Client: How does an antibody grip a site where exposed methionines and a valine sit among a lysine and glutamates? It must cover greasy side chains without stranding charges. The target is a bacterial biotin carboxyl carrier protein of acetyl-CoA carboxylase.

Target sequence: MVVPEDEAAQNASLIKSPMVGTFYRSPTPDAPPFIQVGSIVQPDTIVCILEAMKVMNEIKAGLHGKVTEILAENASPVEFGQPLFRLGPV

Starting antibody Fv: VH: QVHLQQSGAELMKPGASVKISCKATGYIFTRYYIEWVKQRPGHGLEWLGEIQPFLGKAHYNEKFKGKATFTTDTSSNTAYMQLSSLTSEDSAVYYCSRMDGLTGDAYWGQGTSVTVSS VL: DIVMTQATPSIPVTPGESVSISCRSNKSVVPGDPDNALYWFLQRPGQSPRLLIFRDDLRASGVPDRFSGSGSGTAFTLRISRVEAADVGIYFCLQDLGDISTFGAGTKLELK

Modelled complex:
Amino acid sequence: MVVPEDEAAQNASLIKSPMVGTFYRSPTPDAPPFIQVGSIVQPDTIVCILEAMKVMNEIKAGLHGKVTEILAENASPVEFGQPLFRLGPV
Amino acid sequence: QVHLQQSGAELMKPGASVKISCKATGYIFTRYYIEWVKQRPGHGLEWLGEIQPFLGKAHYNEKFKGKATFTTDTSSNTAYMQLSSLTSEDSAVYYCSRMDGLTGDAYWGQGTSVTVSS
Amino acid sequence: DIVMTQATPSIPVTPGESVSISCRSNKSVVPGDPDNALYWFLQRPGQSPRLLIFRDDLRASGVPDRFSGSGSGTAFTLRISRVEAADVGIYFCLQDLGDISTFGAGTKLELK
């Protein structure tokens, strides 16, 4: 089994959902998103909220990088391991 | 520590409306649903519904649609329930609660007694 | 709508005995579904309800291990071993389907 180099690099550059839940980009409906394309994140940067079991959970980036793409839709369900954001070089 | 403080007892006339408050302290108000529960003697607990302060999204027990209305004020960390067109069947103790389905931490207000004179 | 049935309205008990309280739903609980779970509450006289069991069989914080939840599908049981006087009260089950929740009618545990 061989994982292509491009695919492995893309997976290492992803912020993935740590749980099943509903994805939200903002801390409140009227607030700007936590991050957007072009944002620079550190491992402890809050990037989104995932709602599960009546709880709104703040999700940390867990990685350092620059957001290049948002891969999940606001207010939509996500699965464990689902890519949420793609990161590139700062 | 988490605490839910409800407003005091209400004595009401039929046909009136009442608004019950539930002030939350000790946690981030927008992170949890507030549940509303009715308890009449002899009828046990009835789930009225819930509201998510972050989303403004409410779910109502169909039996109580049009009777109960939920709102929140995130600037004061307070949830409200309004009961309209009161009848004697609305006489009950009403609770707010905050449940964490991930950890099993749950907190209940002390209850608000509403009495509707017949 | 969900109908939660607790068929036994009252159970007399002597301290030290074990007791089981049943709860049935007309809507099957789906294991692992965050929007479909069963809960158990105790309400002691004059007090607000207290959560005992969440997500079918997990004990809430501070609840002793003599309380255990079990069951699947449409039938669930709360077992209390070595009943104590402080366990007196009314036990309610609740099924949470995400956008609606329904309590059972309650089962009163009382001393003989």

Consultant: Every structure and binding effect here is computed, not measured. I number each chain sequentially and call binder residues heavy or light; unlabelled residues are the target's. Initially, heavy loops cover M56, V55 and the stretch from Y24 to P29, both chains meet M53, and heavy E50 and light D96 pair with K54. Each mutant is compared with the baseline, the best design so far.

Client: My colleague expects heavy T30R to bind more poorly than the start. Do you agree?

Consultant: No, predicted binding is comparable. In CDR-H1, threonine only grazes M56, while arginine forms a salt bridge with E58. Heavy R31 already pairs with that glutamate, so a second partner may add little. The baseline stays.

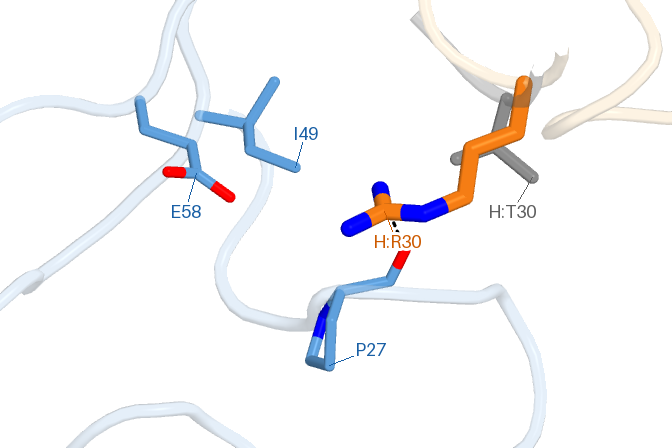
Heavy T30R near P27, I49 and E58, with the old side chain gray, the new one orange and target residues blue. Here and below, any dashes link polar atoms that lie close in one sampled model; a bond that most other predictions lack is treated as absent in the text.

Client: Does light P34V weaken the predicted interaction?

Consultant: No, it is essentially unaffected in the model. This CDR-L1 proline rests against M53, and valine keeps that contact while also reaching V20. The extra nonpolar contact brings no clear gain, so proline stays.

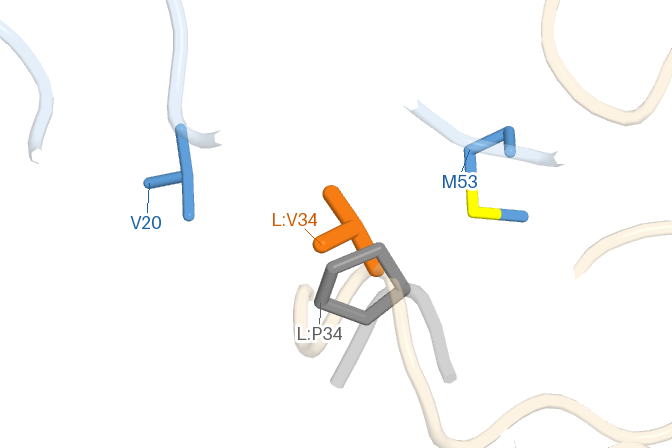
Light P34V with target V20 and M53.

Client: If heavy D100N and heavy L102Q were the only differences, would predicted binding remain the same?

Consultant: Yes, it is expected to stay about level. In CDR-H3, heavy 100 lies against V55 with or without its charge. Glutamine at heavy 102 keeps leucine's contacts with M53 and V55 and adds a hydrogen bond to the A52 backbone. The pair is not adopted.

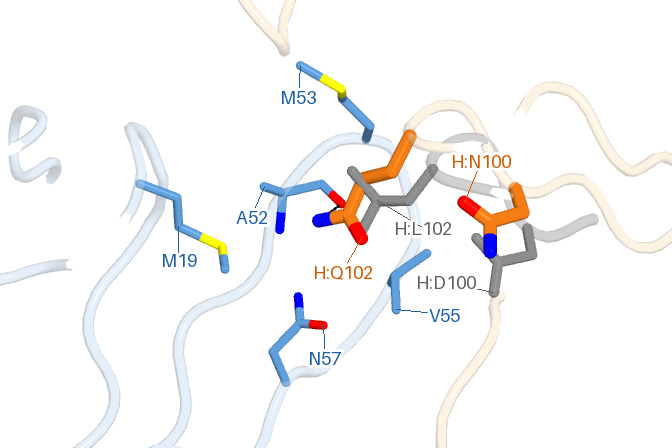
Heavy D100N and L102Q with target A52, M53 and V55.

Client: Is heavy Q52N worth synthesizing for tighter binding?

Consultant: Very likely: it is predicted to bind far better and becomes the baseline. In CDR-H2, glutamine presses on M56, whereas asparagine, one methylene shorter, only brushes E51 and M56. Those contacts don't explain the gain. Perhaps the smaller amide lets its neighbours settle, since heavy F54 now reaches I49.

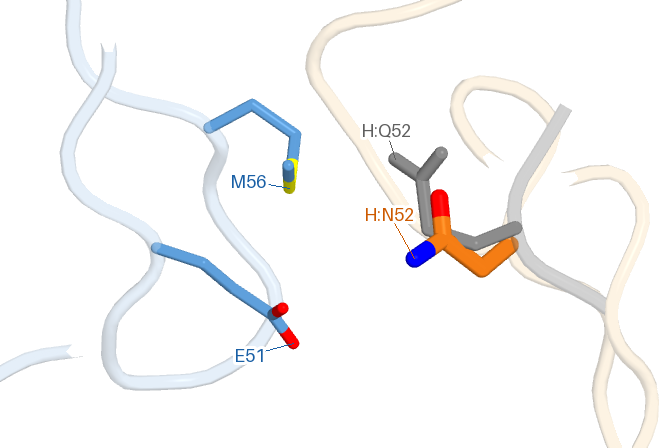
Heavy Q52N with target E51 and M56.

Client: Is my colleague right to expect poorer binding from heavy N52I with heavy F54I?

Consultant: Yes, predicted binding falls, so we keep the baseline. Isoleucine at heavy 52 restores packing against M56, and heavy L55 picks up P29. At heavy 54, however, isoleucine holds P27, T28 and M56 but loses Y24 and I49. A branched chain may span this patch less well than a ring, though either swap could be responsible.

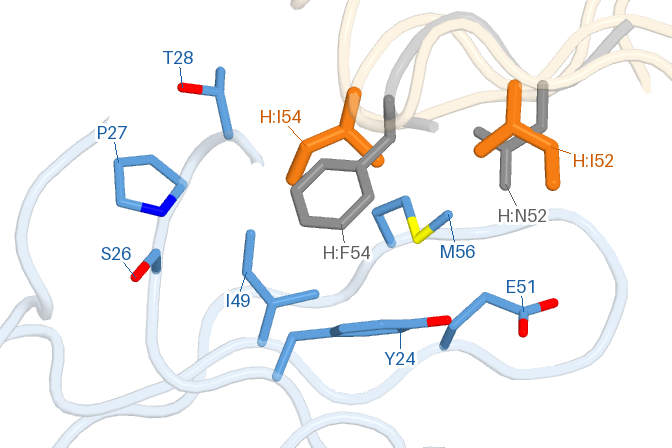
Heavy N52I and F54I with target Y24, P27, T28, I49 and M56.

Client: Would heavy R31E with heavy F54G weaken the modelled interaction?

Consultant: Yes, the predicted loss is large, and both are dropped. Heavy 31 keeps its backbone hydrogen bond with M56, but its salt bridge to E58 becomes a meeting of like charges. Glycine at heavy 54 merely skims P27, T28 and P29, giving up the ring's broad packing. Heavy E35 gains a salt bridge to K54, while light G98 loses its hydrogen bond there. Repulsion and lost packing plausibly both contribute.

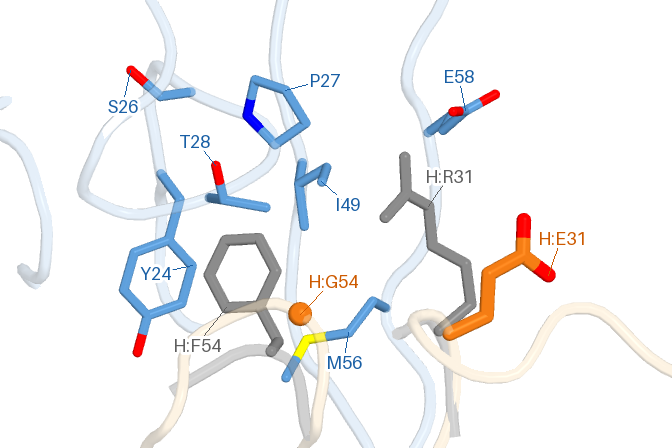
Heavy R31E and F54G with target Y24, P27, I49, M56 and E58.

Client: With only heavy R31F and heavy L102Q changed, would predicted binding hold steady?

Consultant: No, it is predicted to increase, and both join the baseline. Phenylalanine gives up the E58 salt bridge but still lies against M56 and E58 and keeps the backbone bond. Glutamine adds V55 and the A52 hydrogen bond to leucine's M53 contact, while heavy Y33 loses a backbone bond with K54. Neither swap is isolated, but this design evidently manages without a positive charge at heavy 31.

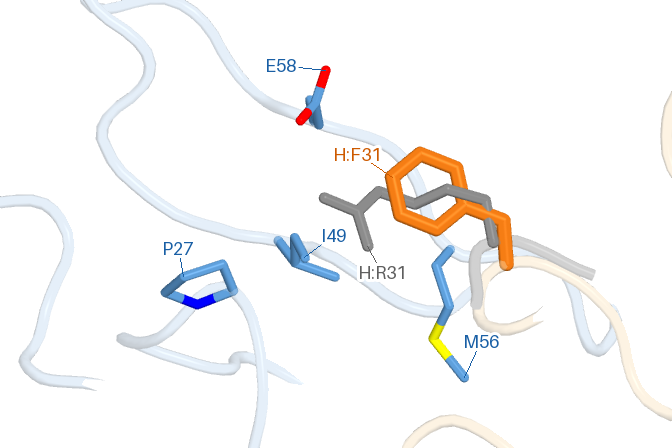
Heavy R31F with target P27, I49, M56 and E58.

Client: Should I synthesize heavy D100N with light D99H if I want a tighter binder?

Consultant: Probably not; predicted binding looks unchanged. Asparagine meets V55 as aspartate does. In CDR-L3, light D99 has no lasting target contact, and histidine just grazes K54. Neither acid forms a salt bridge with the target, which may explain the indifference. We keep both aspartates.

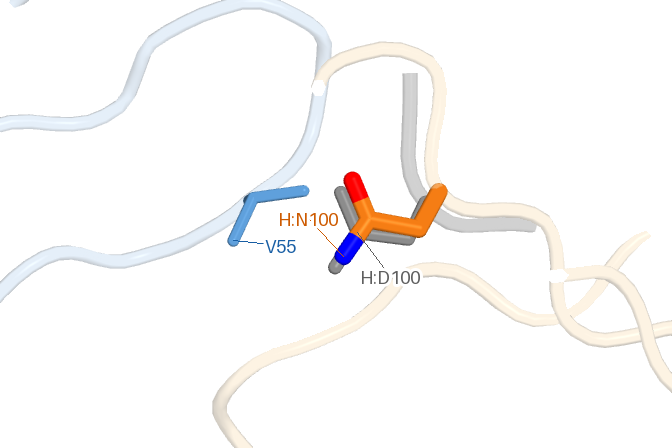
Heavy D100N with target V55.

Client: My colleague predicts poorer binding for heavy Q102T with light D96W. Your opinion?

Consultant: The prediction agrees, so neither is kept. The shorter threonine retains M53 but loses V55 and the A52 hydrogen bond. Tryptophan lies against K54 but cannot replace aspartate's salt bridge. Heavy D100 also leaves V55, and light R55 leaves M53. The hold on this turn seems to loosen, though I can't divide the blame.

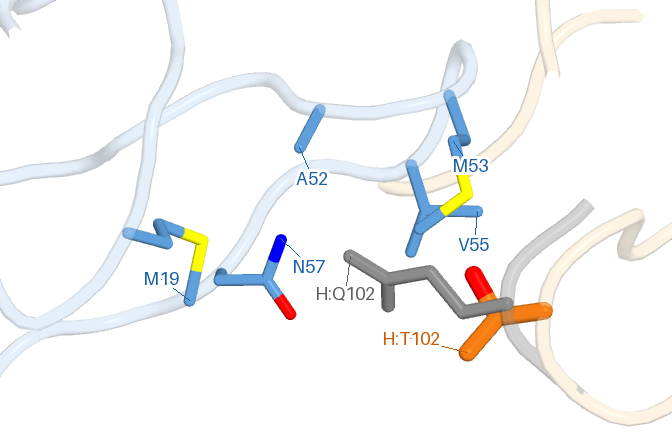
Heavy Q102T with target A52, M53 and V55.

Client: Does combining heavy F31V and heavy L55K weaken predicted binding?

Consultant: Yes, it drops sharply in the model, and the baseline stands. Valine keeps the backbone bond but loses the ring's packing on M56 and E58. In CDR-H2, lysine trades leucine's Y24 contact for a salt bridge with E51, and heavy Y33 stops packing against E51. The new ion pair apparently cannot repay the lost packing.

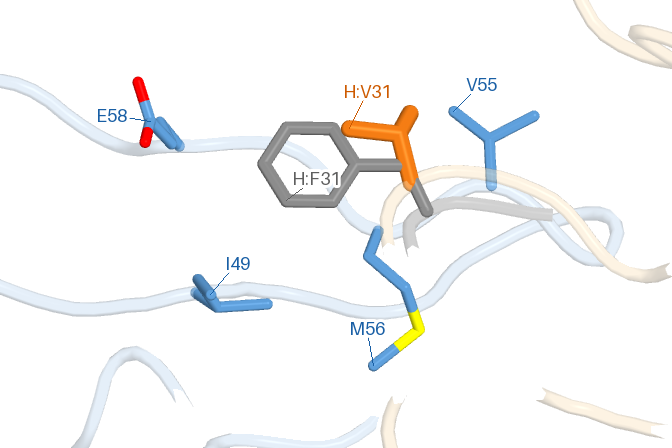
Heavy F31V with target I49, V55, M56 and E58.

Client: If heavy F31L and heavy L55P were the sole changes, would modelled binding be the same?

Consultant: No, it is predicted to decrease greatly, so both are discarded. Leucine at heavy 31 holds M56 but misses E58. Proline meets P29 instead of Y24, and heavy F54 loses Y24 too, perhaps because proline reshapes the loop. Heavy Y33 and G101 gain backbone bonds with K54 and M53, without rescuing the pair.

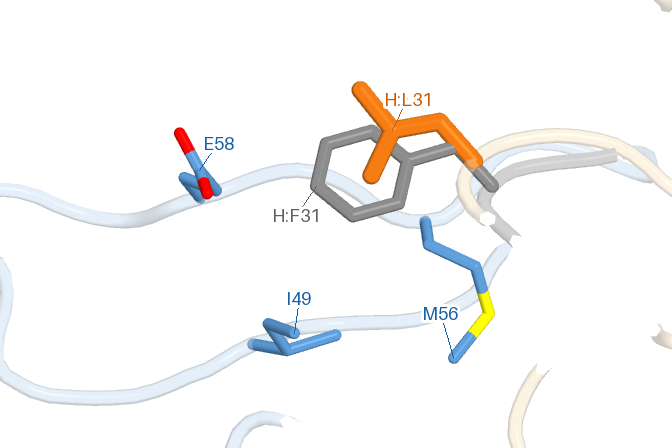
Heavy F31L with target I49, M56 and E58.

Client: Is heavy Y33T worth making for higher affinity?

Consultant: No, it is predicted to bind far worse, and tyrosine stays. This CDR-H1 residue hydrogen-bonds to E51 and lies against E51 and K54. Threonine keeps K54 and gains a backbone bond to it, but loses E51, while heavy E50 stops packing on K54. A heavy E35 salt bridge to K54 and a heavy G101 backbone bond to M53 don't compensate. Threonine's hydroxyl presumably lacks the reach that a ring provides.

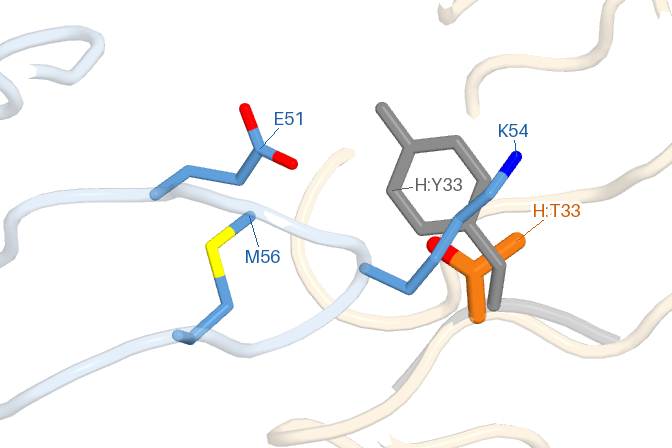
Heavy Y33T with target E51, K54 and M56.

Client: Would heavy P53I with heavy G101A bind more poorly, as my colleague expects?

Consultant: No, the pair is predicted to bind more strongly and becomes the baseline. Heavy 53, in CDR-H2, makes no lasting target contact either way. In CDR-H3, glycine only brushes M53 and V55, whereas alanine sets a methyl against M53. Light D96 loses its K54 salt bridge. The methyl may help, but so might altered loop shape from either swap.

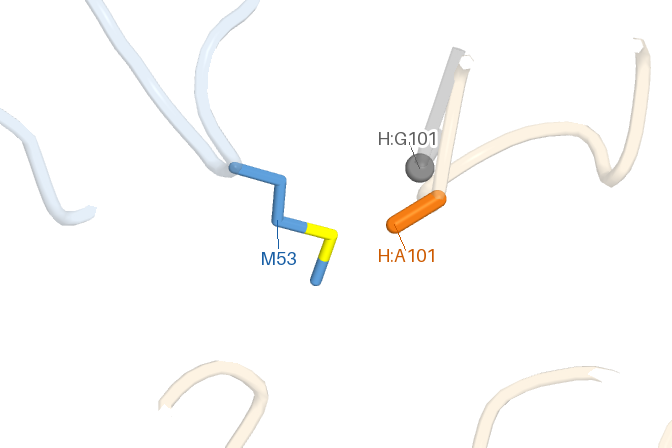
Heavy G101A with target M53.

Client: Does light D99H alone weaken the predicted interaction?

Consultant: No, the model shows essentially no effect. Histidine again just grazes K54, where aspartate has no stable contact. The light D96 salt bridge returns with no evident benefit, suggesting it contributes modestly. The baseline is unchanged.

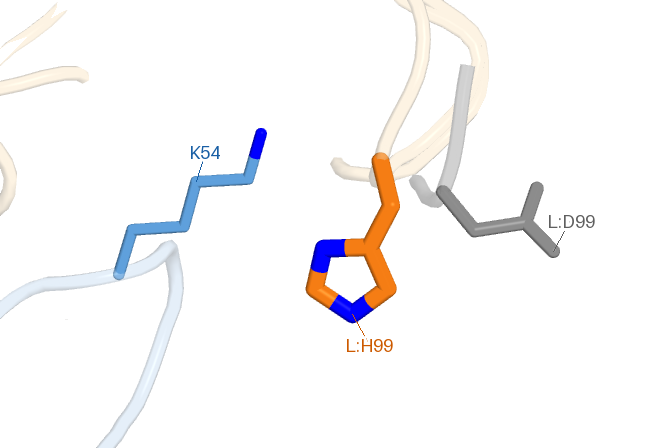
Light D99H with target K54.

Client: And if heavy D100N were the only difference, would predicted binding remain the same?

Consultant: Yes, it is expected to be much the same, so aspartate stays. Both side chains rest against V55, a nonpolar contact that should need no charge. Heavy F54 gains P29 and light D96 pairs with K54 again, to no clear advantage.

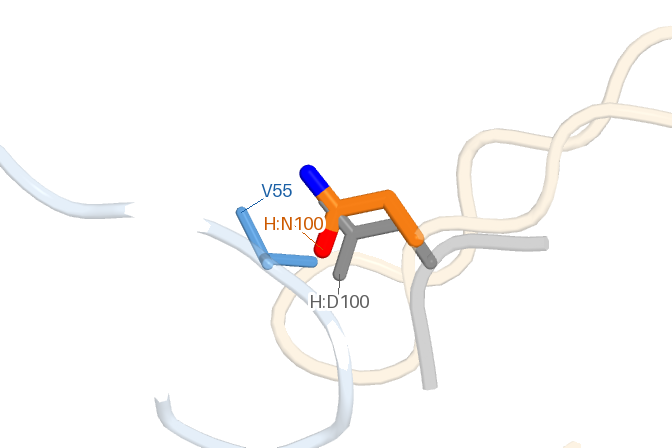
Heavy D100N with target V55.

Client: Would heavy F31I be worth synthesizing for a tighter grip?

Consultant: No, predicted binding is far worse, and phenylalanine stays. In this baseline the ring spans I49, M56 and E58, while isoleucine keeps only M56 and the backbone bond. This swap comes alone, and it suggests that reach and shape matter more here than greasiness, consistent with the valine and leucine mutants.

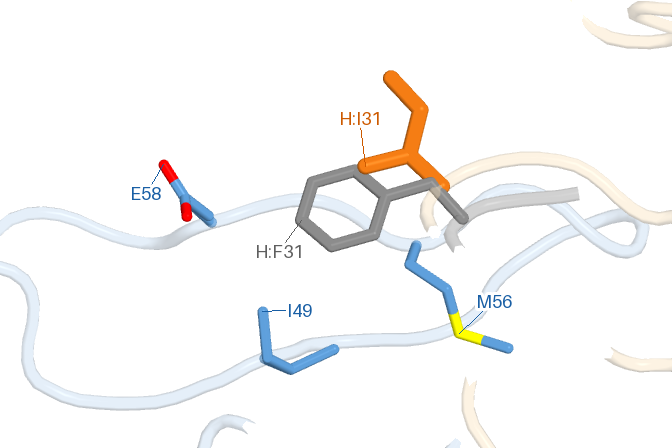
Heavy F31I with target I49, M56 and E58.

Client: Which design comes out best?

Consultant: The one carrying heavy R31F, Q52N, P53I, G101A and L102Q. It is predicted to bind far better than the start, with a confidently modelled interface.

Its sequence: VH: QVHLQQSGAELMKPGASVKISCKATGYIFTFYYIEWVKQRPGHGLEWLGEINIFLGKAHYNEKFKGKATFTTDTSSNTAYMQLSSLTSEDSAVYYCSRMDAQTGDAYWGQGTSVTVSS VL: DIVMTQATPSIPVTPGESVSISCRSNKSVVPGDPDNALYWFLQRPGQSPRLLIFRDDLRASGVPDRFSGSGSGTAFTLRISRVEAADVGIYFCLQDLGDISTFGAGTKLELK

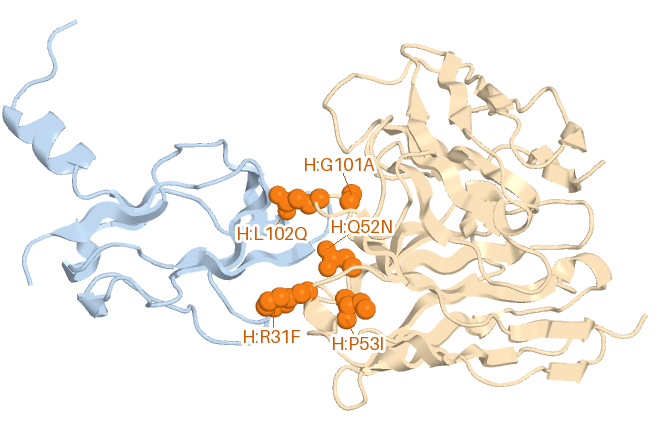
The whole final complex, with the target pale blue, the binder pale orange and side chains that differ from the start as orange spheres.

Client: So what does this target want from a binder?

Consultant: The predictions favor aromatic rings at three heavy positions: F31 across I49, M56 and E58; Y33 reaching E51 beside K54; and F54 over Y24, P27, T28, I49 and M56, although F54 is only replaced alongside other swaps. They favor the short amide of asparagine at heavy 52. Heavy L55 covers Y24, heavy E50 pairs with K54, and heavy A101 and Q102 rest against M53, each arriving with a partner swap that may share the credit.

Avoid aliphatic replacements at heavy 31 and shortening heavy 33. Be wary of an acid facing E58, a smaller heavy 54, lysine or proline at heavy 55, and heavy Q102T with light D96W. The swaps tried at heavy 30 and 100 and light 34 and 99 change little. Overall, the predictions favor well-fitted packing around the methionines over additional salt bridges.